Edits to a minibinder against a BFN domain-containing protein

The site posed a mixed chemical problem: a binder had to satisfy exposed backbone along the target's strands and also cover a helix whose hydrophobic face was bordered by charged side chains. The target was a BFN domain-containing protein from Thermosphaera aggregans. All structures and binding effects described here came from prediction, and none was measured at the bench.

Target sequence: MRPSYLLVEKISTSLFAGGEVSPRLILHLEDGRRFYLENVSYDIFVSIRRNLEEEGLDEERGMITDVIESVPEFITALSRSLKHVLIDGFNPDKGVYSATVEFVNGKFSTKRKMIPSHAIYLAILAGKPVYVSVQLVDEQERLYRIFEELSRLEDKEDFEK

Starting minibinder, 63 residues: QKDSDSSIYNRLYNRILRLLKRYRKRGDEDSEKMFKKAKRLLKELRELLGLDDDDDDDDFFFA

Structure prediction before any mutation:
């Protein structure tokens, strides 16, 4: 029986260079597969890269994430309340993913729907786990197989140029 | 305006549509083969995302 969720073991970043710079997050899963988030917003992308100690894109002007990181009480509160991040939603009309973030405060549990990269940023700060639903991983894997086949078809077209 | 934290779905969809439009009814055997392959990819993409049930050829005439 397959699990419903896969743990993200490592996060890396990449810039897509196909004529346009498009920040992406690469989620490395416990079963050896990868899950991609495309078109990540610049501010959160830079903030994630900085916290992963990857070679950074310099941004001299302060971002909202700088404020969050400058107030230790926010980090402490986040670490106490954030349970996990589940990347578990996809909107086929817009082609975007969503995450469910669960906060626990004593007897109470609150869930919030968030943009995945923003939720991932919170999880990195709080030292808490990120999961991706197996269904989304399976579906995305099939999308990339279609991408590969399309690319081969286009390569035959480009021969005539 | 780009949507954040996306899949490659829209990129694939638009590229497939471009191939369908380019090779539509060009009259030679190679173009017909390219059109059929692009049509199959579009069907696979739609089935994957649950956007199926429209088998009409009119699907290739987009507003």
């Amino acid at each position: 029986m397959r699990p419903s969720y896969l743990l993200v073991e490592k996060i890396s970043t990449s810039l897509f260079a196909g004529g346009e710079v498009s920040p992406r997050l690469i989620l490395h899963l416990e079963d050896g597969r990868r899950f991609y988030l495309e078109n990540v917003s610049y501010d959160i992308f830079v903030s994630i890269r900085r916290n992963l100690e990857e070679e950074g894109l310099d941004e001299e002007r302060g971002m909202i994430t700088d404020v969050i990181e400058s107030v230790p009480e926010f980090i402490t509160a986040l670490s106490r309340s954030l349970k996990h991040v589940l990347i578990d939603g996809f909107n086929p009309d817009k082609g975007v993913y969503s995450a469910t973030v669960e906060f626990v405060n004593g007897k109470f549990s609150t869930k919030r729907k968030m943009i995945p990269s923003h939720a991932i940023y919170l999880a990195i700060l709080a030292g808490k786990p990120v999961y991706v639903s197996v269904q989304l991983v399976d579906e995305q894997e099939r999308l990339y197989r279609i991408f590969e086949e399309l690319s081969r078809l286009e390569d035959k077209e480009d021969f005539e140029k | 305006q780009k949507d954040s934290d996306s899949s490659i779905y829209n990129r694939l969809y638009n590229r497939i549509l471009r191939l369908l439009k380019r090779y539509r009814k060009r009259g030679d055997e190679d173009s017909e083969k390219m059109f059929k392959k692009a049509k199959r990819l579009l069907k696979e993409l739609r089935e994957l995302l649950g956007l199926d049930d429209d088998d009409d050829d009119d699907d290739f005439f987009f507003a």

In the starting model, the binder's N-terminal loop ran along the target's strands, while its helices 1 and 2 lay against the target helix bearing L143, F147 and L150. Each mutant was made from the best design so far, the baseline, and compared with it.

I16→L changed a helix 1 residue that rested against target L150. The short version: likely worse binding. Leucine still met L150, as binder L12 now did too, so the contacts did not explain the loss.

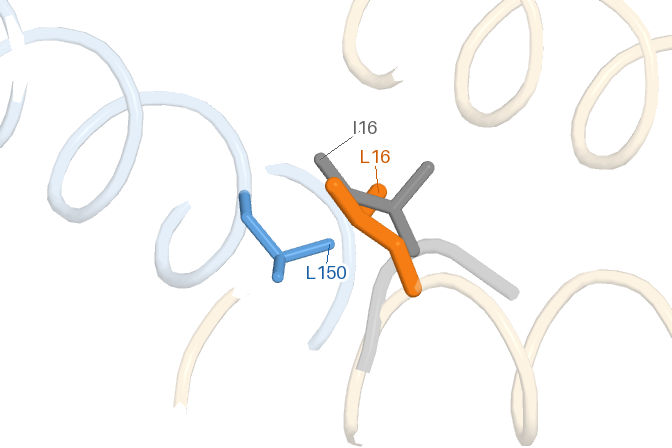
I16→L beside target L150, with the old side chain gray, the new one orange and target residues blue. Dashes in these pictures mark polar contacts in a single prediction; the text goes by what most predictions agree on, which may be fewer bonds.

R22→K replaced a helix 1 arginine that formed a salt bridge with target E157 but sat near the positive target K161. The predicted effect on binding was favorable, and this mutant became the baseline. Lysine kept the bridge without the close approach to K161, which may have eased repulsion.

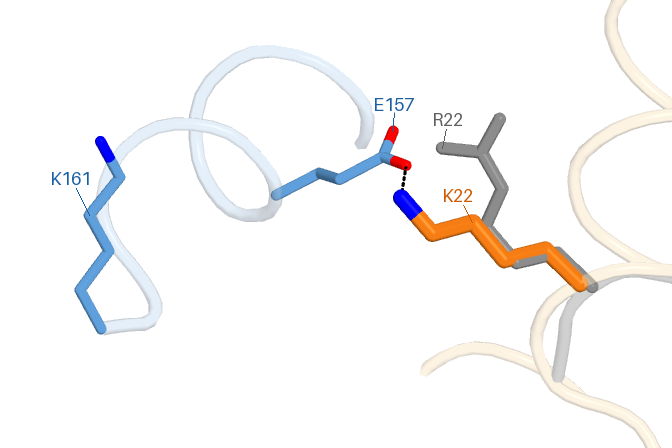
R22→K with target E157 and K161.

L19→F enlarged a helix 1 side chain that touched target L153 in the baseline. The complex was predicted to form about as readily, and leucine was retained. The ring reached target L150, L153 and E154, but binder R18 lost its salt bridges to target E154 and E157. Gains and losses may have cancelled.

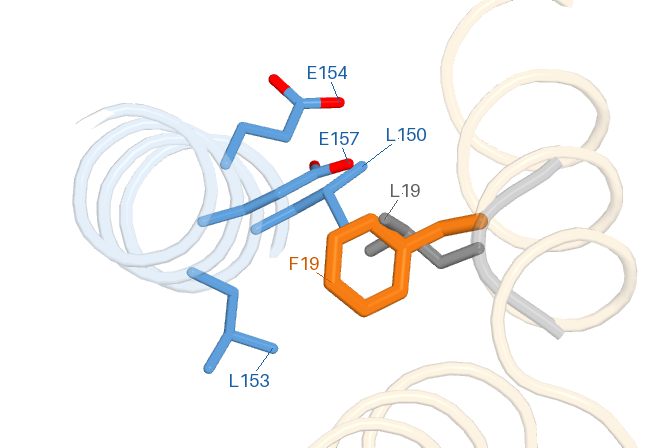
L19→F with target L150, L153, E154 and E157.

D3→Q altered a loop residue that lay against target V96 and made a backbone hydrogen bond to target N39. In short, binding was likely worse. Glutamine only grazed those residues, suggesting that the shorter, charged aspartate seated this stretch of loop better.

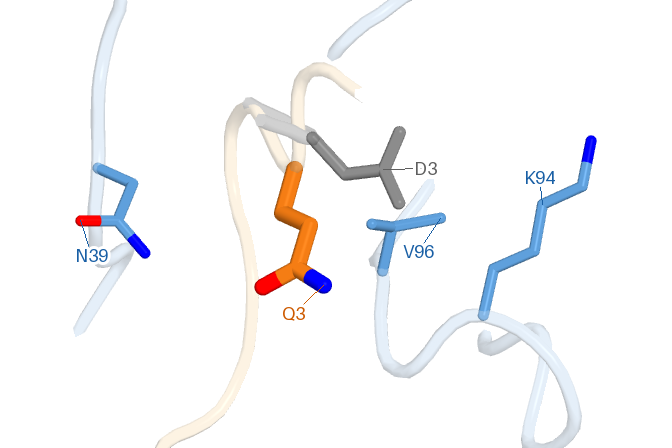
D3→Q with target N39, K94 and V96.

K2→Y replaced a loop lysine that just brushed target N39. The computed call on binding was neutral, and the baseline stood. Tyrosine found no lasting partner, consistent with a position that contributed little to the interface.

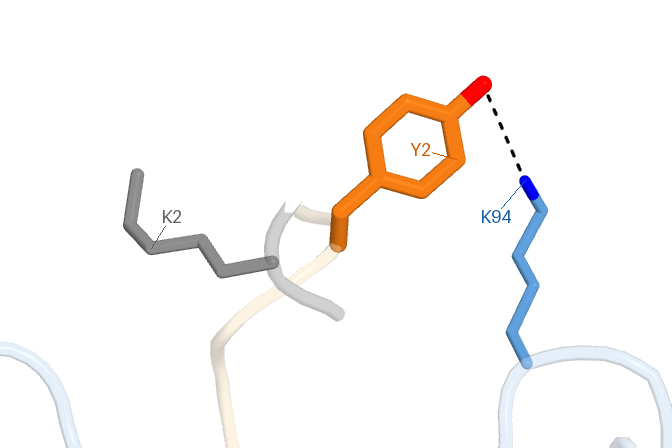
K2→Y near target K94, with the old binder laid onto the new pose.

L12→A trimmed a helix 1 leucine nestled among target L143, I146 and F147. Upon this edit, the complex was expected to form less readily. Alanine made only glancing contact with target F147 and L150, probably leaving the hydrophobic patch underfilled.

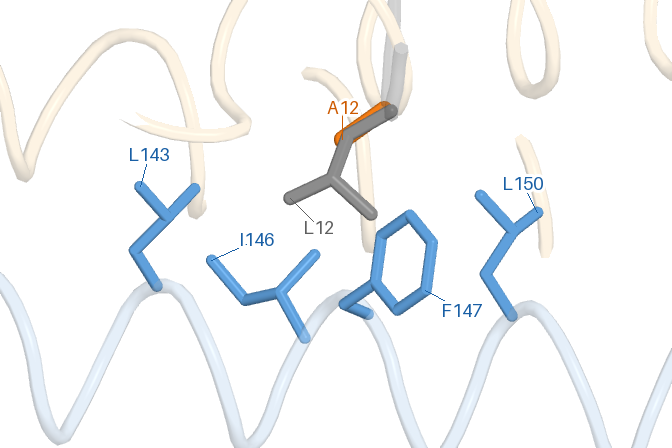
L12→A with target L143, I146, F147 and L150.

L48→I moved the branch point of a helix 2 side chain lying against target E139, R142 and L143. The short version: likely better binding. The edit joined R22→K in the baseline. Isoleucine touched the same residues, so the contacts offered no explanation, though a subtly closer fit was possible.

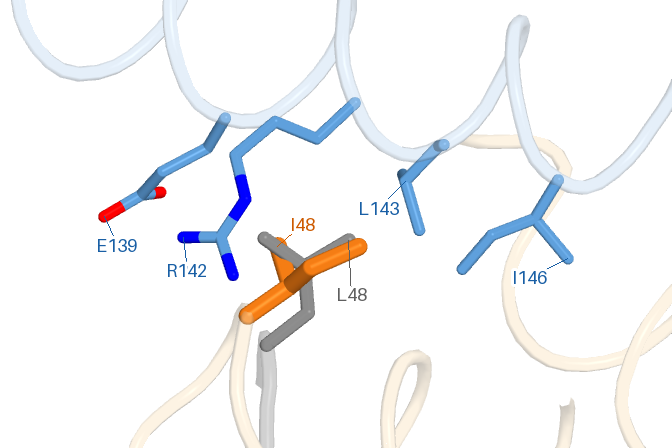
L48→I with target E139, R142, L143 and I146.

S6→N changed a loop serine that paired backbone to backbone with target E38 and also hydrogen-bonded to that backbone and to target N39. The mutant was evaluated for binding, and the prediction was unfavorable. Asparagine kept the backbone pairing and leaned on target E38 and V96, but lost the other bonds. The small hydroxyl apparently suited this spacing better than a longer amide.

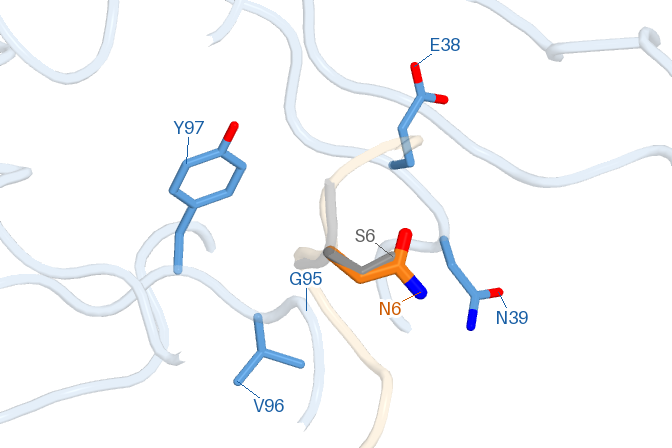
S6→N with target E38, N39, G95, V96 and Y97.

R15→F replaced a helix 1 arginine that lay across target F147 and L150, hydrogen-bonded to S151 and formed a salt bridge with E154. The complex was predicted to form far less readily. The ring touched target L150, D158 and F159, giving up F147 and the polar links. New hydrophobic contact apparently could not replace arginine's combination of a nonpolar stem and a charged tip.

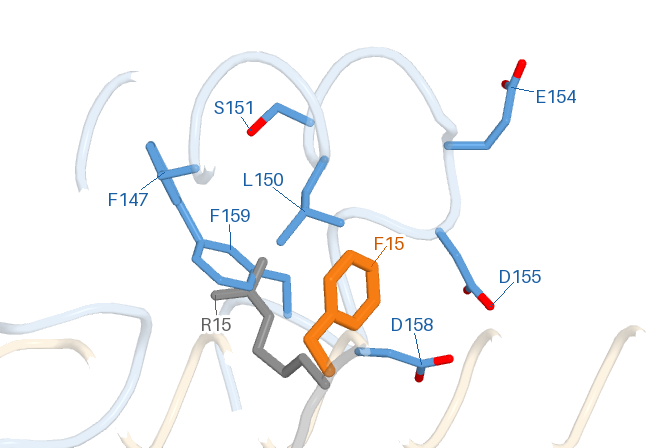
R15→F with target F147, L150, S151, E154, D158 and F159.

K37→R exchanged a helix 2 lysine that touched target L153 and sat near the like-charged target K156. In brief, there was likely no change in binding, and lysine stayed. Arginine had the same neighbors, so either flexible, positive side chain seemed to serve.

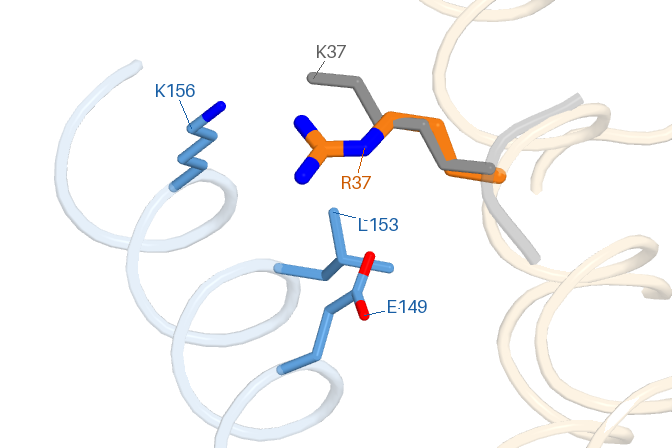
K37→R with target E149, L153 and K156.

L12→I put an isomer in place of the helix 1 leucine that contacted target L143, I146 and F147. The modelled effect on binding was unfavorable. Isoleucine held L143 and F147 but lost I146. Alanine had lost it too, suggesting that this patch needed leucine's shape and reach as well as its hydrophobicity.

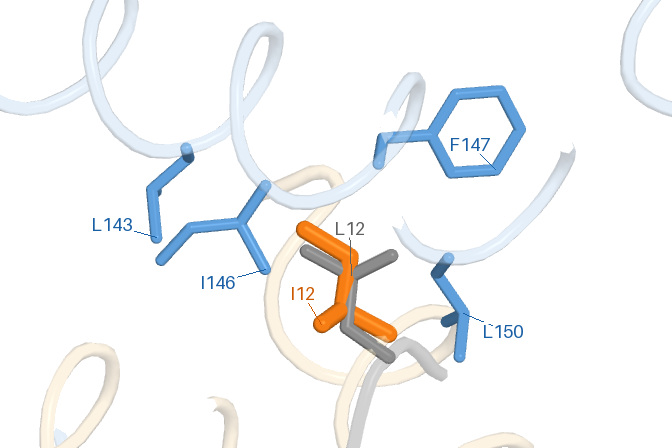
L12→I with target L143, I146, F147 and L150.

M34→K introduced a charge where a helix 2 methionine rested on target L153. Upon this edit, the complex was expected to form much less readily. Lysine scarcely reached L153, and binder R18 lost its salt bridge to target E157. An ammonium group is costly to remove from water, which probably made lysine a poor cover for the target leucine.

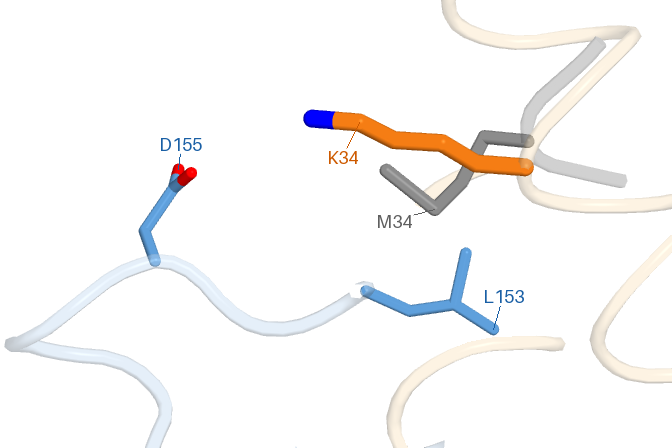
M34→K with target L153 and D155.

R15→M substituted a flexible, neutral chain for the helix 1 arginine spanning target F147, L150, S151 and E154. The short version: likely worse binding. Methionine preserved the contacts with F147 and L150 but lost the hydrogen bond and salt bridge. This suggested that the polar tip mattered, while keeping F147 may have made the penalty smaller than with phenylalanine.

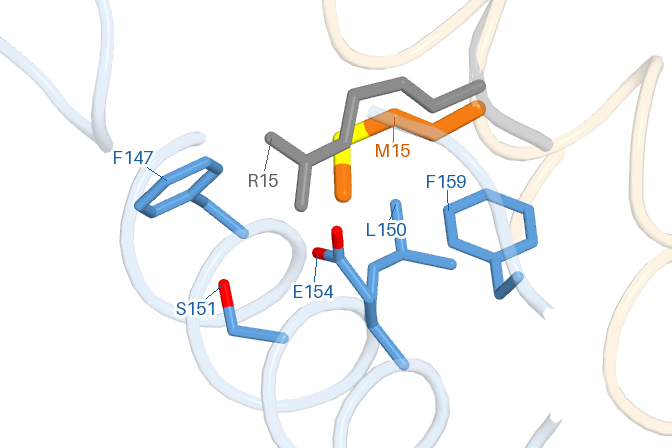
R15→M with target F147, L150, S151 and E154.

D5→I replaced a loop aspartate that paired with the backbones of target E38 and Y97, tucked against I115, P116 and S117, and hydrogen-bonded to the side chain and backbone of S117. The computed call on binding was strongly unfavorable. The loop slipped in register: isoleucine moved to target F90, Y97, L143 and Y144 and paired with the G95 backbone, while binder D3 took over part of the vacated site. Binder S6 lost its bonds to target E38. The aspartate had probably anchored the loop through hydrogen bonds that a hydrocarbon side chain could not make.

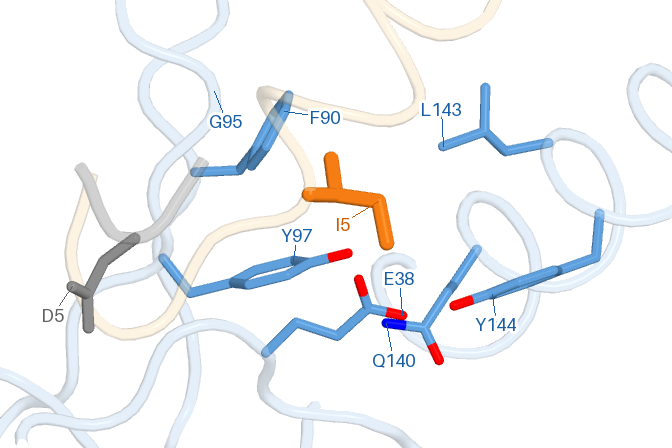
D5→I with target E38, F90, G95, Y97, L143 and Y144, with the old binder laid onto the new pose.

I8→V shortened a residue at the start of helix 1 that fitted among target E38, L143, Y144 and F147. The complex was predicted to form less readily. Valine kept the hydrophobic partners but no longer reached E38, so isoleucine's extra carbon probably helped fill the junction between the target's strand and helix.

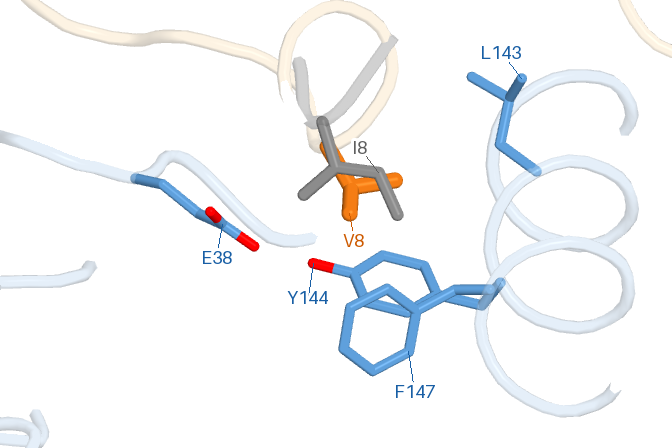
I8→V with target E38, L143, Y144 and F147.

K37→F placed an aromatic ring at the helix 2 position that touched target L153 near K156. In short, binding was likely much worse. The ring kept L153 and removed the like-charge pairing, so local contacts did not explain the result. Farther away, binder S6 and R15 lost hydrogen bonds to target E38 and S151 respectively, and binder I8 lost contact with E38. The rigid ring may have disturbed the binder's seating in a way that lysine and arginine did not.

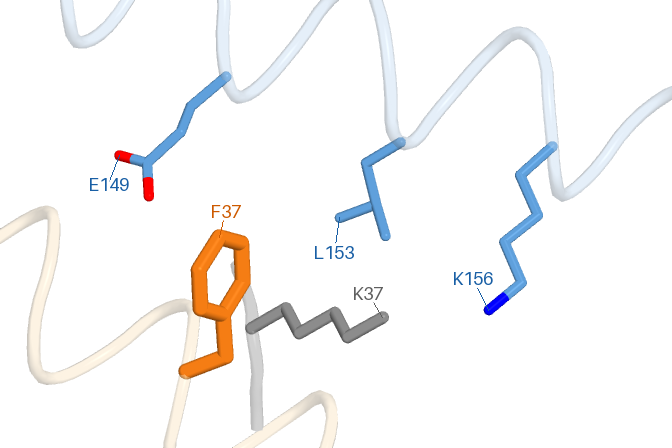
K37→F with target E149, L153 and K156.

The best design overall carried R22→K and L48→I. It was predicted to bind far better than the starting design, and its interface was modelled with confidence.

Final sequence: QKDSDSSIYNRLYNRILRLLKKYRKRGDEDSEKMFKKAKRLLKELREILGLDDDDDDDDFFFA

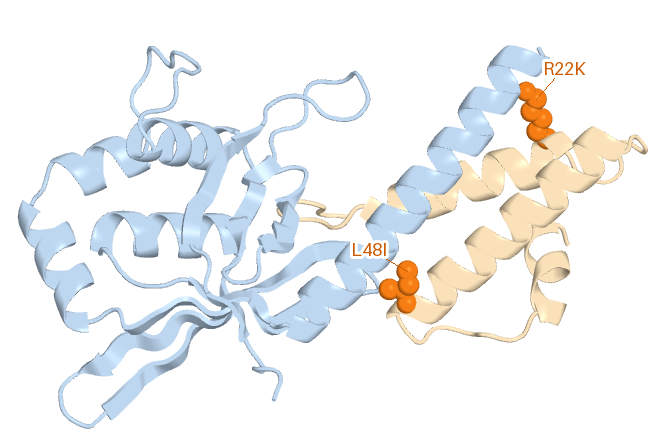
The whole final complex, with the target pale blue, the binder pale orange and the side chains changed by R22→K and L48→I as orange spheres.

Along the target's strands, the predictions favored a binder loop with short polar side chains: aspartate at position 3, aspartate at 5 to engage target S117, and serine at 6 for target E38 and N39. Against the target helix, they favored hydrophobic residues of particular shapes, with isoleucine at binder positions 8, 16 and 48, leucine at 12 and methionine at 34. At the charged border, they preferred arginine at 15 to span target F147 through E154 and lysine at 22 to pair with target E157, and accepted lysine or arginine at 37.

The edits most to avoid, by predicted binding, were isoleucine at binder position 5, phenylalanine at 15 or 37, and lysine at 34. Shrinking positions 8 or 12 was also disfavored, and aromatic rings at 2 or 19 brought no expected gain. Leucine and isoleucine were not interchangeable, and the preferred isomer depended on the position.